The target is a bacterial pleckstrin homology domain-containing protein from Mycobacteriaceae.

Target sequence: MAELRRDGDQLEVRLTVTEKIAGLRGNIRVPASAVAAVAVADQPLSAVAGVRAPGLHLPGRTKIGTWRHAGRKTFAVARRGVPAIRVDLVGQRYDRLVISQPDAATVAEALG

Starting nanobody, numbered sequentially along the chain: EVQLVESGGGLVQAGGSLRLSCVASGIDIRDASLAWYRQPPGNERDWVATIFLGLTQYADSVKGRFTVSRDNAKNTLYLQMNSLEPEDTATYYCWDEDDDIWGQGTLVTVSS

Backbone model:
């Protein structure tokens, strides 16, 4: 399962091999100082707007990869039924991260 | 330092073909997540295609007409554009997703 975690002064989205293939990219690192907001998204698919660019989209079930909407980029590993950590970023290649993980509430509280 | 230089843009009639090149230095393109984007006049940059570990994915608007490839010996990424349409008119950019490095772009104009 993908994991958003803090590693010192960085946030890292660690991806499984399957998720790297689905999203056509490797792990993501951003400065923890770039975080503008953190929330839990109970309906993670709805938190991911726009069109796939690139990634895997199983409608109603899964979004893995990059989504673009109105000039903004979201990186997602969003799975139906698994709450996600939603992280809004400033000045980064992604404007938002949406990462489904079982401990989303705990991690979001620790970040926010 | 990572540098990307695009070339091969120009004026072409609708229905024609064009091949763009992106020469990379400072990275080994074999391992990189590399993309083509395009910016139509007066619009935002739109994703066109991505290549990662030999896997490719395309925007719906270009699928079947455009092909991404690479020449590892020349450290060069290509975009073969066939069956060009006036709406393909844009400045085309090569992007290294991992390093967040863009080329300077190459202009493609498709006349009707």
């Amino acid at each position: 399962m993908a994991e958003l975690r803090r590693d010192g002064d960085q946030l890292e989205v660690r991806l499984t091999v399957t998720e790297k293939i689905a999203g056509l990219r490797g792990n993501i690192r951003v400065p923890a100082s770039a975080v503008a907001a953190v929330a839990v998204a109970d309906q993670p698919l709805s938190a991911v707007a726009g069109v796939r660019a690139p990634g895997l989209h199983l409608p109603g079930r899964t979004k893995i990869g990059t989504w673009r909407h109105a000039g903004r980029k979201t990186f997602a590993v969003a799975r139906r039924g698994v709450p996600a950590i939603r992280v809004d970023l400033v000045g980064q290649r992604y404007d938002r991260l949406v990462i489904s993980q079982p401990d989303a509430a705990t991690v979001a509280e620790a970040l926010g | 330092e990572v540098q990307l230089v695009e070339s091969g843009g120009g004026l072409v009639q609708a229905g024609g073909s064009l091949r763009l090149s992106c020469v990379a230095s400072g990275i080994d393109i074999r391992d990189a997540s590399l993309a083509w984007y395009r910016q139509p006049p007066g619009n935002e940059r739109d994703w066109v295609a991505t290549i990662f570990l030999g896997l490719t994915q395309y925007a719906d608007s270009v699928k079947g007409r455009f092909t991404v490839s690479r020449d590892n010996a020349k450290n060069t990424l290509y975009l073969q554009m066939n069956s060009l349409e006036p709406e393909d008119t844009a400045t085309y950019y090569c992007w290294d997703e991992d390093d967040d490095i863009w080329g300077q772009g190459t202009l493609v104009t498709v006349s009707s």

All structures and binding outcomes described here come from computational prediction, and none has been measured experimentally.

The first variant pairs Thr56Phe with Gln57Leu in the nanobody's CDR2, and predicted binding is far weaker. Thr56 only grazes the target's Leu24, but Gln57 hydrogen-bonds to the target's Arg52 and Gly55 backbone while resting against Pro54 and Gly55. Leucine cannot make such side-chain bonds, and the variant has no reliable pose. The starting nanobody remains the working design.

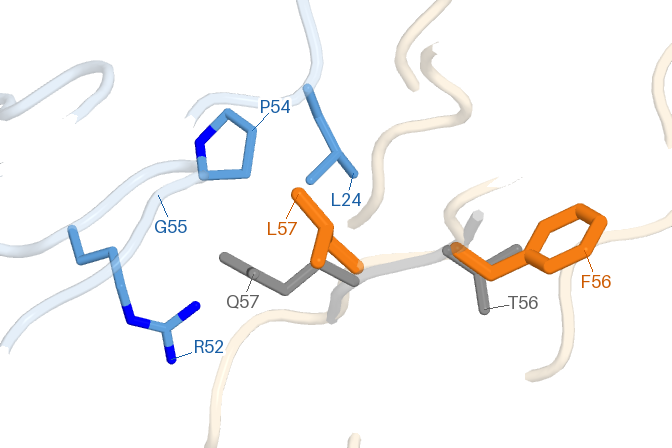
Gln57Leu and Thr56Phe overlaid on the earlier pose, with old side chains gray, new ones orange and target residues Leu24, Arg52, Pro54 and Gly55 blue. Throughout, dashed lines are the polar contacts of just the one model drawn; the text follows the consensus of the predictions, so the two can differ.

With Asp98Gln and Asp100Ala in CDR3, computed binding is essentially unchanged. Glutamine gives up the salt bridge from Asp98 to the target's Arg25, but hydrogen-bonds to the backbone of target Gly26 and Asn27 and keeps the main-chain bond to target Arg93. Alanine loses most of the contact that Asp100 has with Arg93. Gains and losses may cancel, and neither mutation is kept.

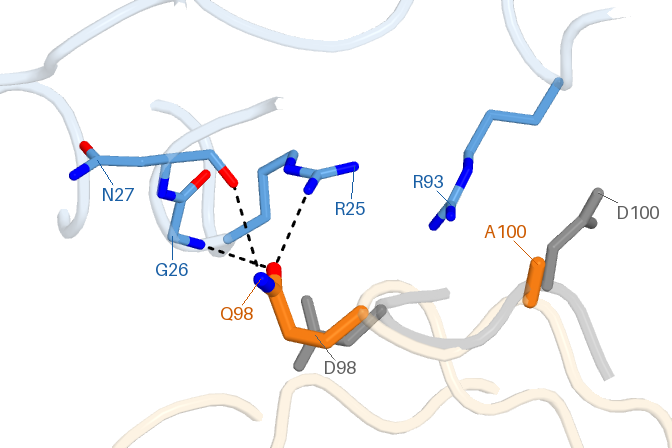
Asp98Gln and Asp100Ala with target Arg25, Gly26, Asn27 and Arg93.

Gln57Leu alone is predicted to diminish binding sharply. The complex again cannot be placed with confidence, so this mutation is sufficient to account for the first result. Leucine is close to glutamine in size, which suggests that the target strand carrying Arg52 and Gly55 needs the amide's hydrogen bonds.

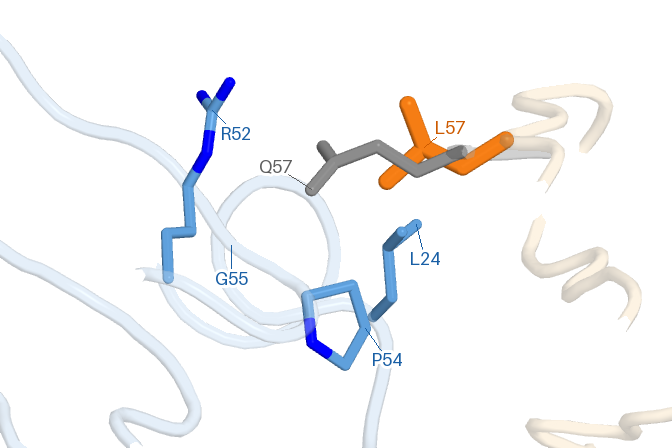
Gln57Leu with target Leu24, Arg52, Pro54 and Gly55.

Gln57Phe is likewise expected to reduce affinity greatly. An aromatic ring could in principle stack on the target's Pro54, but no dependable binding mode emerges. Extra hydrophobic surface appears to be no substitute for the polar contacts, and Gln57 stays.

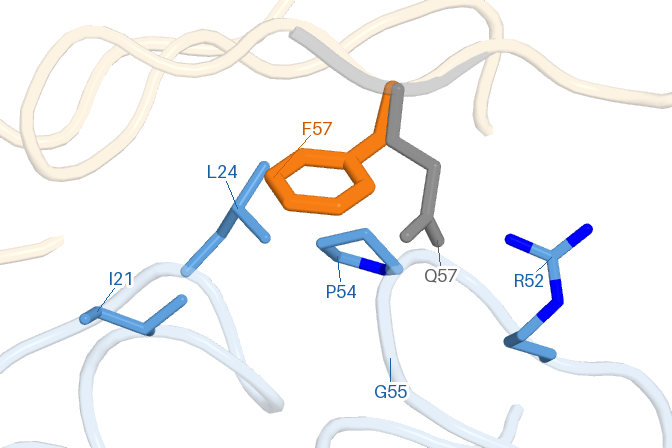
Gln57Phe overlaid on the earlier pose, with target Arg52, Pro54 and Gly55.

When Asp98Asn is combined with Asp100Phe, computed binding goes down steeply. Phe100 lies against the target's Arg93 and Tyr94, but Asn98 loses the salt bridge to target Arg25 and only skims Arg25 and Gly26. The nanobody's residues 97 and 98 also lose their backbone bonds to Arg93. Since those bonds survive in the neutral Gln98 variant, their loss may matter more than the missing charge. The pair is discarded.

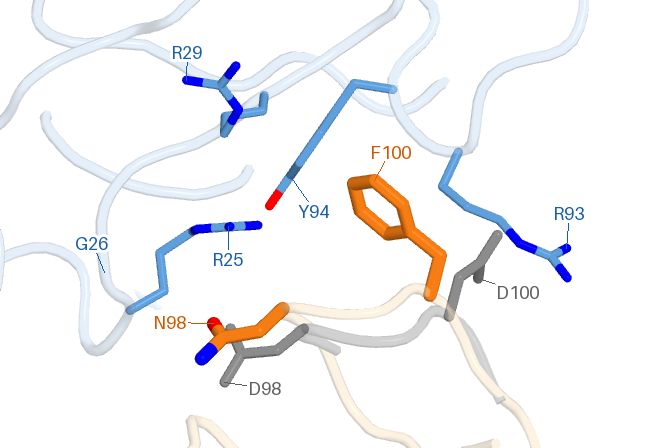
Asp100Phe and Asp98Asn with target Arg25, Gly26, Arg93 and Tyr94.

Thr50Ser, in CDR2, gives weaker predicted binding. Threonine sits against the target's Leu24 and Pro54, whereas serine, lacking the methyl group, reaches only Pro54. The nanobody's Gln57 gains contacts with target Ala22 and Leu24, and its Tyr58 gains a backbone bond to target Arg52, but these apparently do not compensate for the lost packing. Thr50 is retained.

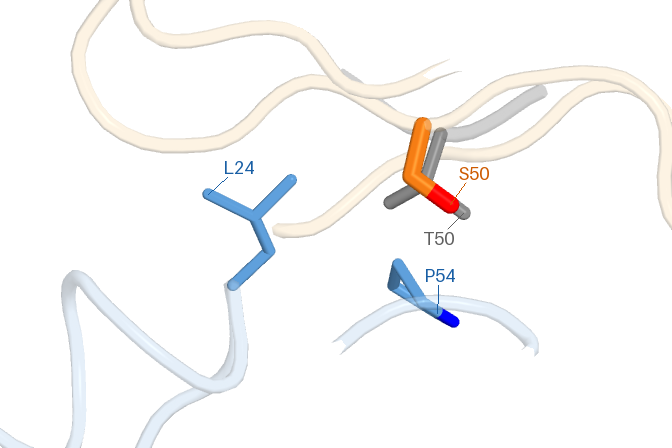
Thr50Ser with target Leu24 and Pro54.

Asp99Thr, in CDR3, is predicted to boost binding. Old and new side chains alike make only glancing contact with the target's Arg93, so the contacts do not explain the gain. An effect on the shape of this acidic loop is possible. The variant becomes the working design.

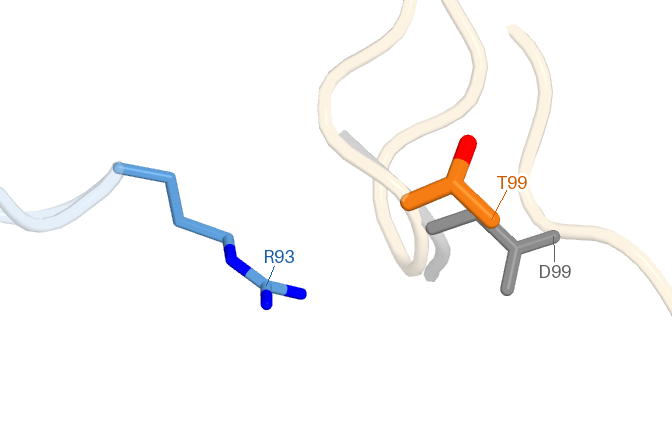
Asp99Thr with target Arg93.

Asp100Gln is expected to reduce affinity. Aspartate lies against the target's Arg93, while glutamine hardly reaches it. That arginine gains a hydrogen bond to the nanobody's Tyr37 and a salt bridge to its Glu97, but loses the bond to the Glu97 backbone. Ala100 also leaves Arg93 in an earlier, neutral variant, so the lost backbone bond is the likelier cause. Asp100 stays.

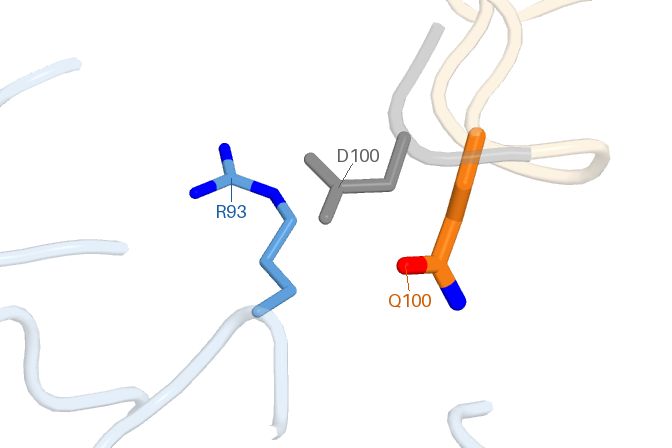
Asp100Gln with target Arg93.

For Ser33Gly, Phe52Leu and Glu97Asp together, predicted binding is much weaker. In CDR1, glycine loses the hydrogen bond from Ser33 to the target's Leu24 backbone, along with its contact with Arg25. In CDR2, Phe52 covers target Lys20, Leu24 and Arg25, but leucine reaches only Leu24. In CDR3, Asp97 forms a salt bridge with target Arg93 but lacks the contacts of Glu97 with Arg25 and Tyr94, and Asp98 also releases Arg25. This broad retreat from Arg25 probably outweighs new contacts at the nanobody's Gln57 and Tyr58, and the set is rejected.

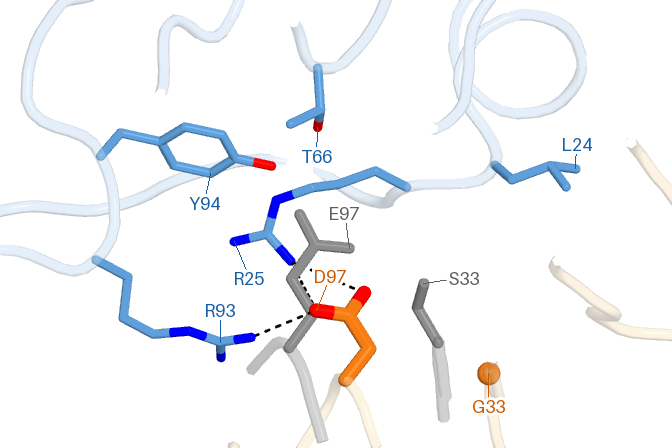
Glu97Asp and Ser33Gly with target Leu24, Arg25, Arg93 and Tyr94.

Gln57His with Thr99Ser is predicted to diminish binding severely, leaving no trustworthy pose. Thr99 has little target contact to lose, so suspicion falls on the nanobody's position 57, although the mutations are not separated. Histidine can hydrogen-bond, but its rigid ring may not span the target's Arg52 and Gly55 as glutamine does. Neither mutation is adopted.

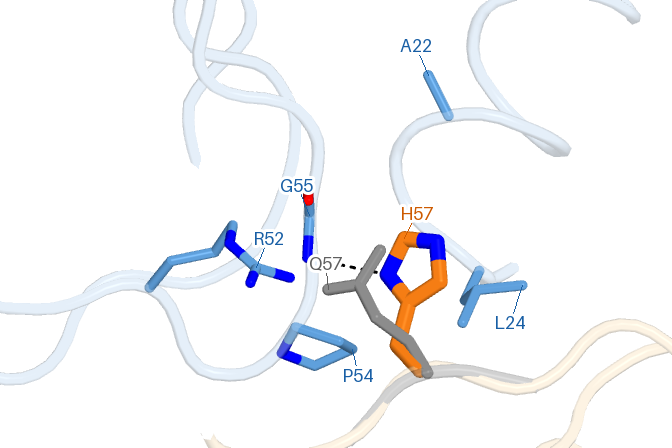
Gln57His with target Arg52, Pro54 and Gly55.

Combining Phe52Tyr with Glu97Asp is expected to enhance affinity. Tyrosine preserves the ring's packing against the target's Lys20, Leu24 and Arg25. Asp97 keeps the interactions of glutamate with target Arg25, Arg93 and Tyr94, and adds a salt bridge to Arg93. Its failure to hold Arg25 alongside Gly33 and Leu52 suggests that it depends on nanobody neighbors to position that arginine. Both mutations enter the working design and share the credit.

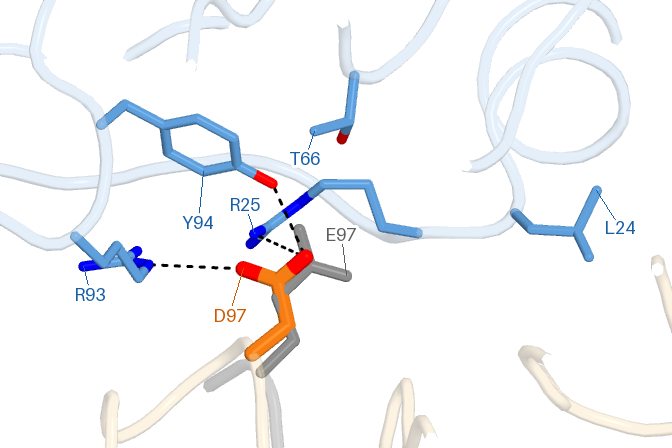
Glu97Asp with target Leu24, Arg25, Arg93 and Tyr94.

Computed binding drops greatly with Ser33Tyr, Thr50Met and Asp98Glu, and the nanobody's placement becomes uncertain. Ser33 and Thr50 are small residues that meet the target at Leu24, so larger replacements may crowd it. Glu98 keeps the charge that pairs with target Arg25 but lengthens its reach. The individual effects are unresolved, and none of the mutations is kept.

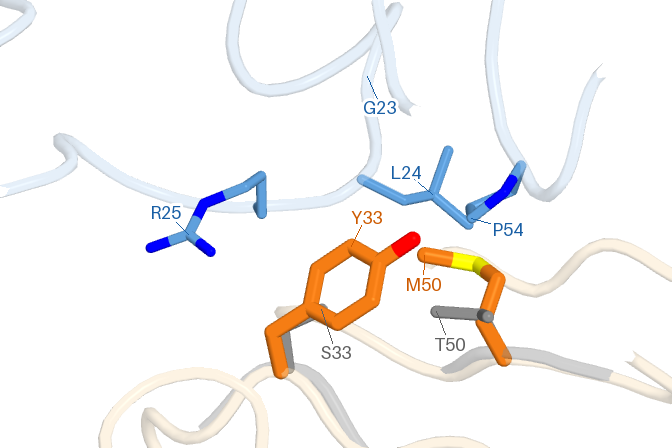
Ser33Tyr and Thr50Met overlaid on the earlier pose, with target Leu24, Arg25 and Pro54.

A variant carrying Tyr52Pro, Thr56Asp and Asp97Thr has far weaker predicted binding. Proline removes the ring over the target's Lys20, Leu24 and Arg25 and may distort CDR2, while Asp56 brings a charge near the hydrophobic Leu24. Threonine may be poorly shaped to link target Arg25 and Tyr94 as Asp97 does. With no reliable pose these remain inferences, and the working design stands.

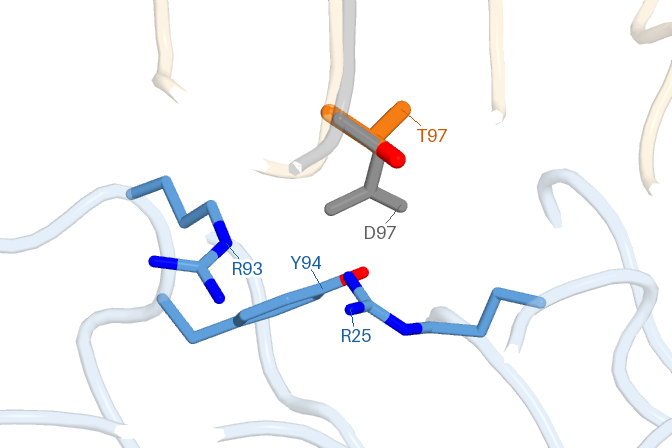
Asp97Thr overlaid on the earlier pose, with target Arg25, Arg93 and Tyr94.

Tyr52Gly, Leu55Gln and Asp97Asn are together expected to reduce affinity drastically. Glycine strips away the aromatic side chain, and glutamine puts a polar group where the nanobody's Leu55 meets the target's Ile21 and Leu24. Asparagine keeps the shape of Asp97 without its charge. No convincing complex forms to show which matters most, and the variant is dropped.

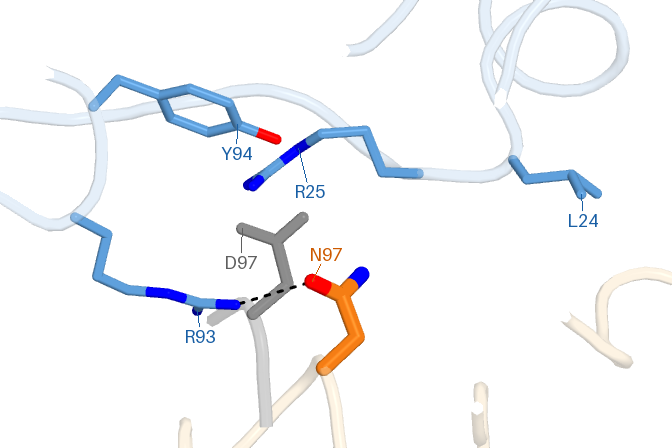
Asp97Asn with target Leu24, Arg25, Arg93 and Tyr94.

With Ser33Phe, Asp97Gln and Asp100Glu, computed binding goes down by a wide margin, and the pose is again unresolved. Phenylalanine puts bulk where Ser33 bonds to the target's Leu24 backbone. The other mutations lengthen side chains beside target Arg93, and Gln97 cannot form salt bridges. Crowding is plausible but unproven, and nothing is carried forward.

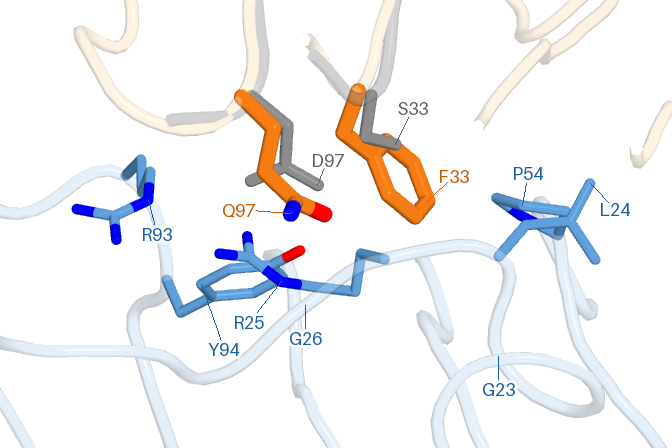
Asp97Gln and Ser33Phe overlaid on the earlier pose, with target Leu24, Arg25, Arg93 and Tyr94.

Leu55Asp, Thr56His and Asp97Val are jointly predicted to diminish binding strongly. Aspartate brings a charge to the target's hydrophobic Ile21, while valine offers no polar side-chain partner for target Arg25 or Tyr94. Histidine enlarges a residue with little target contact. Either chemical mismatch could explain why no credible pose is found, and the set is discarded.

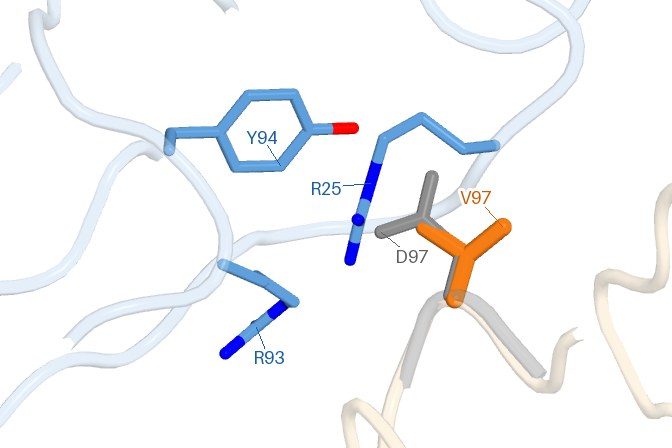
Asp97Val overlaid on the earlier pose, with target Arg25, Arg93 and Tyr94.

Predicted binding falls steeply for Ser33Gly, Tyr52Phe and Asp100Asn, with no dependable arrangement of the complex. Phenylalanine already fits at position 52 in the starting nanobody, so it is the least likely cause. Losing the Ser33 bond to the target's Leu24 backbone, or the Asp100 charge beside target Arg93, seems more consequential. The working design is unchanged.

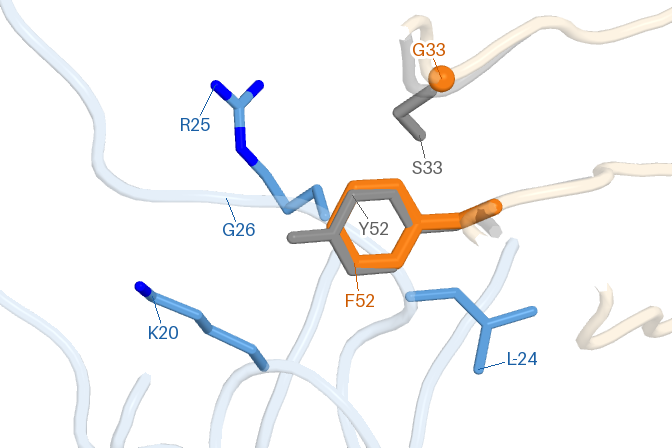
Tyr52Phe and Ser33Gly with target Lys20, Leu24, Arg25 and Gly26.

Introducing Tyr52Arg, Thr56Trp and Asp98Thr is expected to reduce affinity greatly. Arginine places a positive charge near the target's Lys20 and Arg25, threonine removes a negative partner for Arg25, and tryptophan adds bulk near target Leu24. Repulsion may contribute, but the pose is too uncertain to tell, and the variant is set aside.

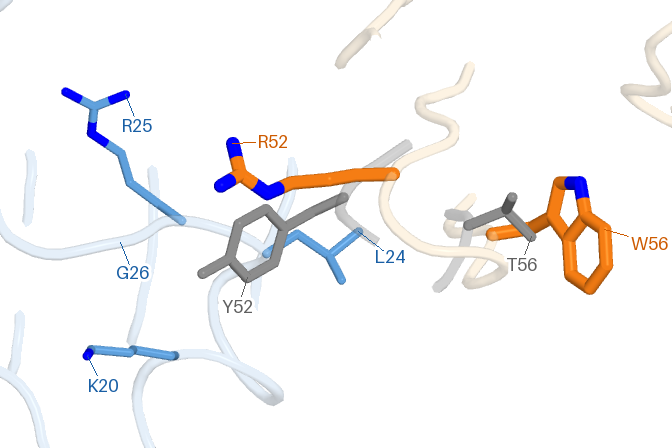
Tyr52Arg and Thr56Trp with target Lys20, Leu24, Arg25 and Gly26.

Ala32Asp, Leu55Tyr and Asp97Asn together give stronger predicted binding. The nanobody's residue 32, in CDR1, has no lasting target contact before or after. Tyr55 keeps the contact with target Ile21 but not Leu24. Asn97 hydrogen-bonds to target Arg25 and Tyr94 and retains the backbone bond to Arg93, although the salt bridges from positions 97 and 98 disappear. The contacts do not readily explain the gain, but they suggest that these charge pairs are dispensable and that the earlier Asn97 variant suffers from its CDR2 mutations. All three mutations are kept.

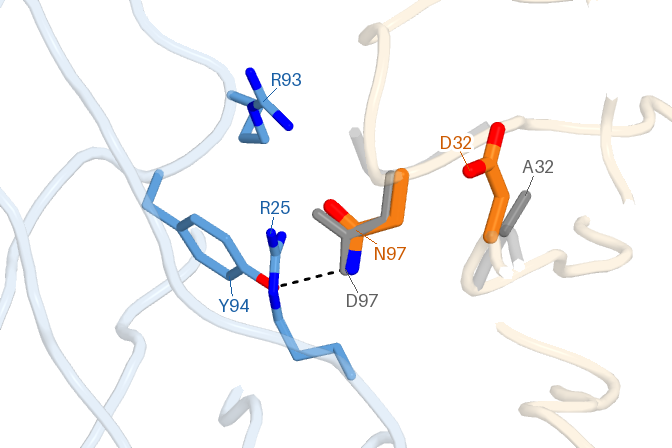
Asp97Asn and Ala32Asp with target Arg25, Arg93 and Tyr94.

This variant is the best overall, differing from the start by Ala32Asp, Phe52Tyr, Leu55Tyr, Glu97Asn and Asp99Thr. Its predicted binding is far stronger than that of the starting nanobody, and its interface is modelled with confidence.

Final sequence: EVQLVESGGGLVQAGGSLRLSCVASGIDIRDDSLAWYRQPPGNERDWVATIYLGYTQYADSVKGRFTVSRDNAKNTLYLQMNSLEPEDTATYYCWDNDTDIWGQGTLVTVSS

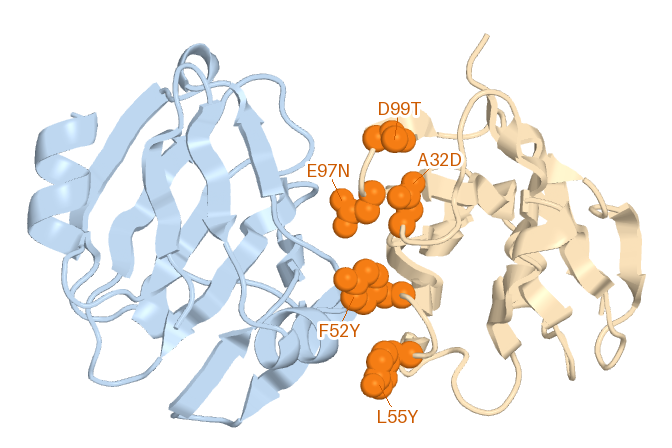
The final complex, with the target pale blue, the nanobody pale orange and side chains that differ from the start as orange spheres.

Against the target strand from Arg52 to Gly55, the predictions favor glutamine at nanobody position 57, supported by Thr50 and the framework's Trp47 on target Pro54. Around the target's Leu24 and Arg25, they favor a small hydrogen-bonding serine at position 33 and an aromatic ring at position 52, with leucine or tyrosine at position 55 covering target Ile21. Position 97 is best served by a short polar side chain, asparagine or aspartate, that links target Arg25 and Tyr94 while the CDR3 backbone holds Arg93. Threonine is preferred to aspartate at position 99, and Asp100 is best left against Arg93.

The predictions disfavor hydrophobic replacements for Gln57, trimming Thr50, and changes that break the backbone bonds to target Arg93. On the weaker evidence of combined mutations, they also disfavor glycine or bulky rings at nanobody position 33, non-aromatic residues at 52, and glutamine or aspartate at 55. Although the target presents several arginines, the models appear to reward well-placed hydrogen bonds and close packing more consistently than salt bridges.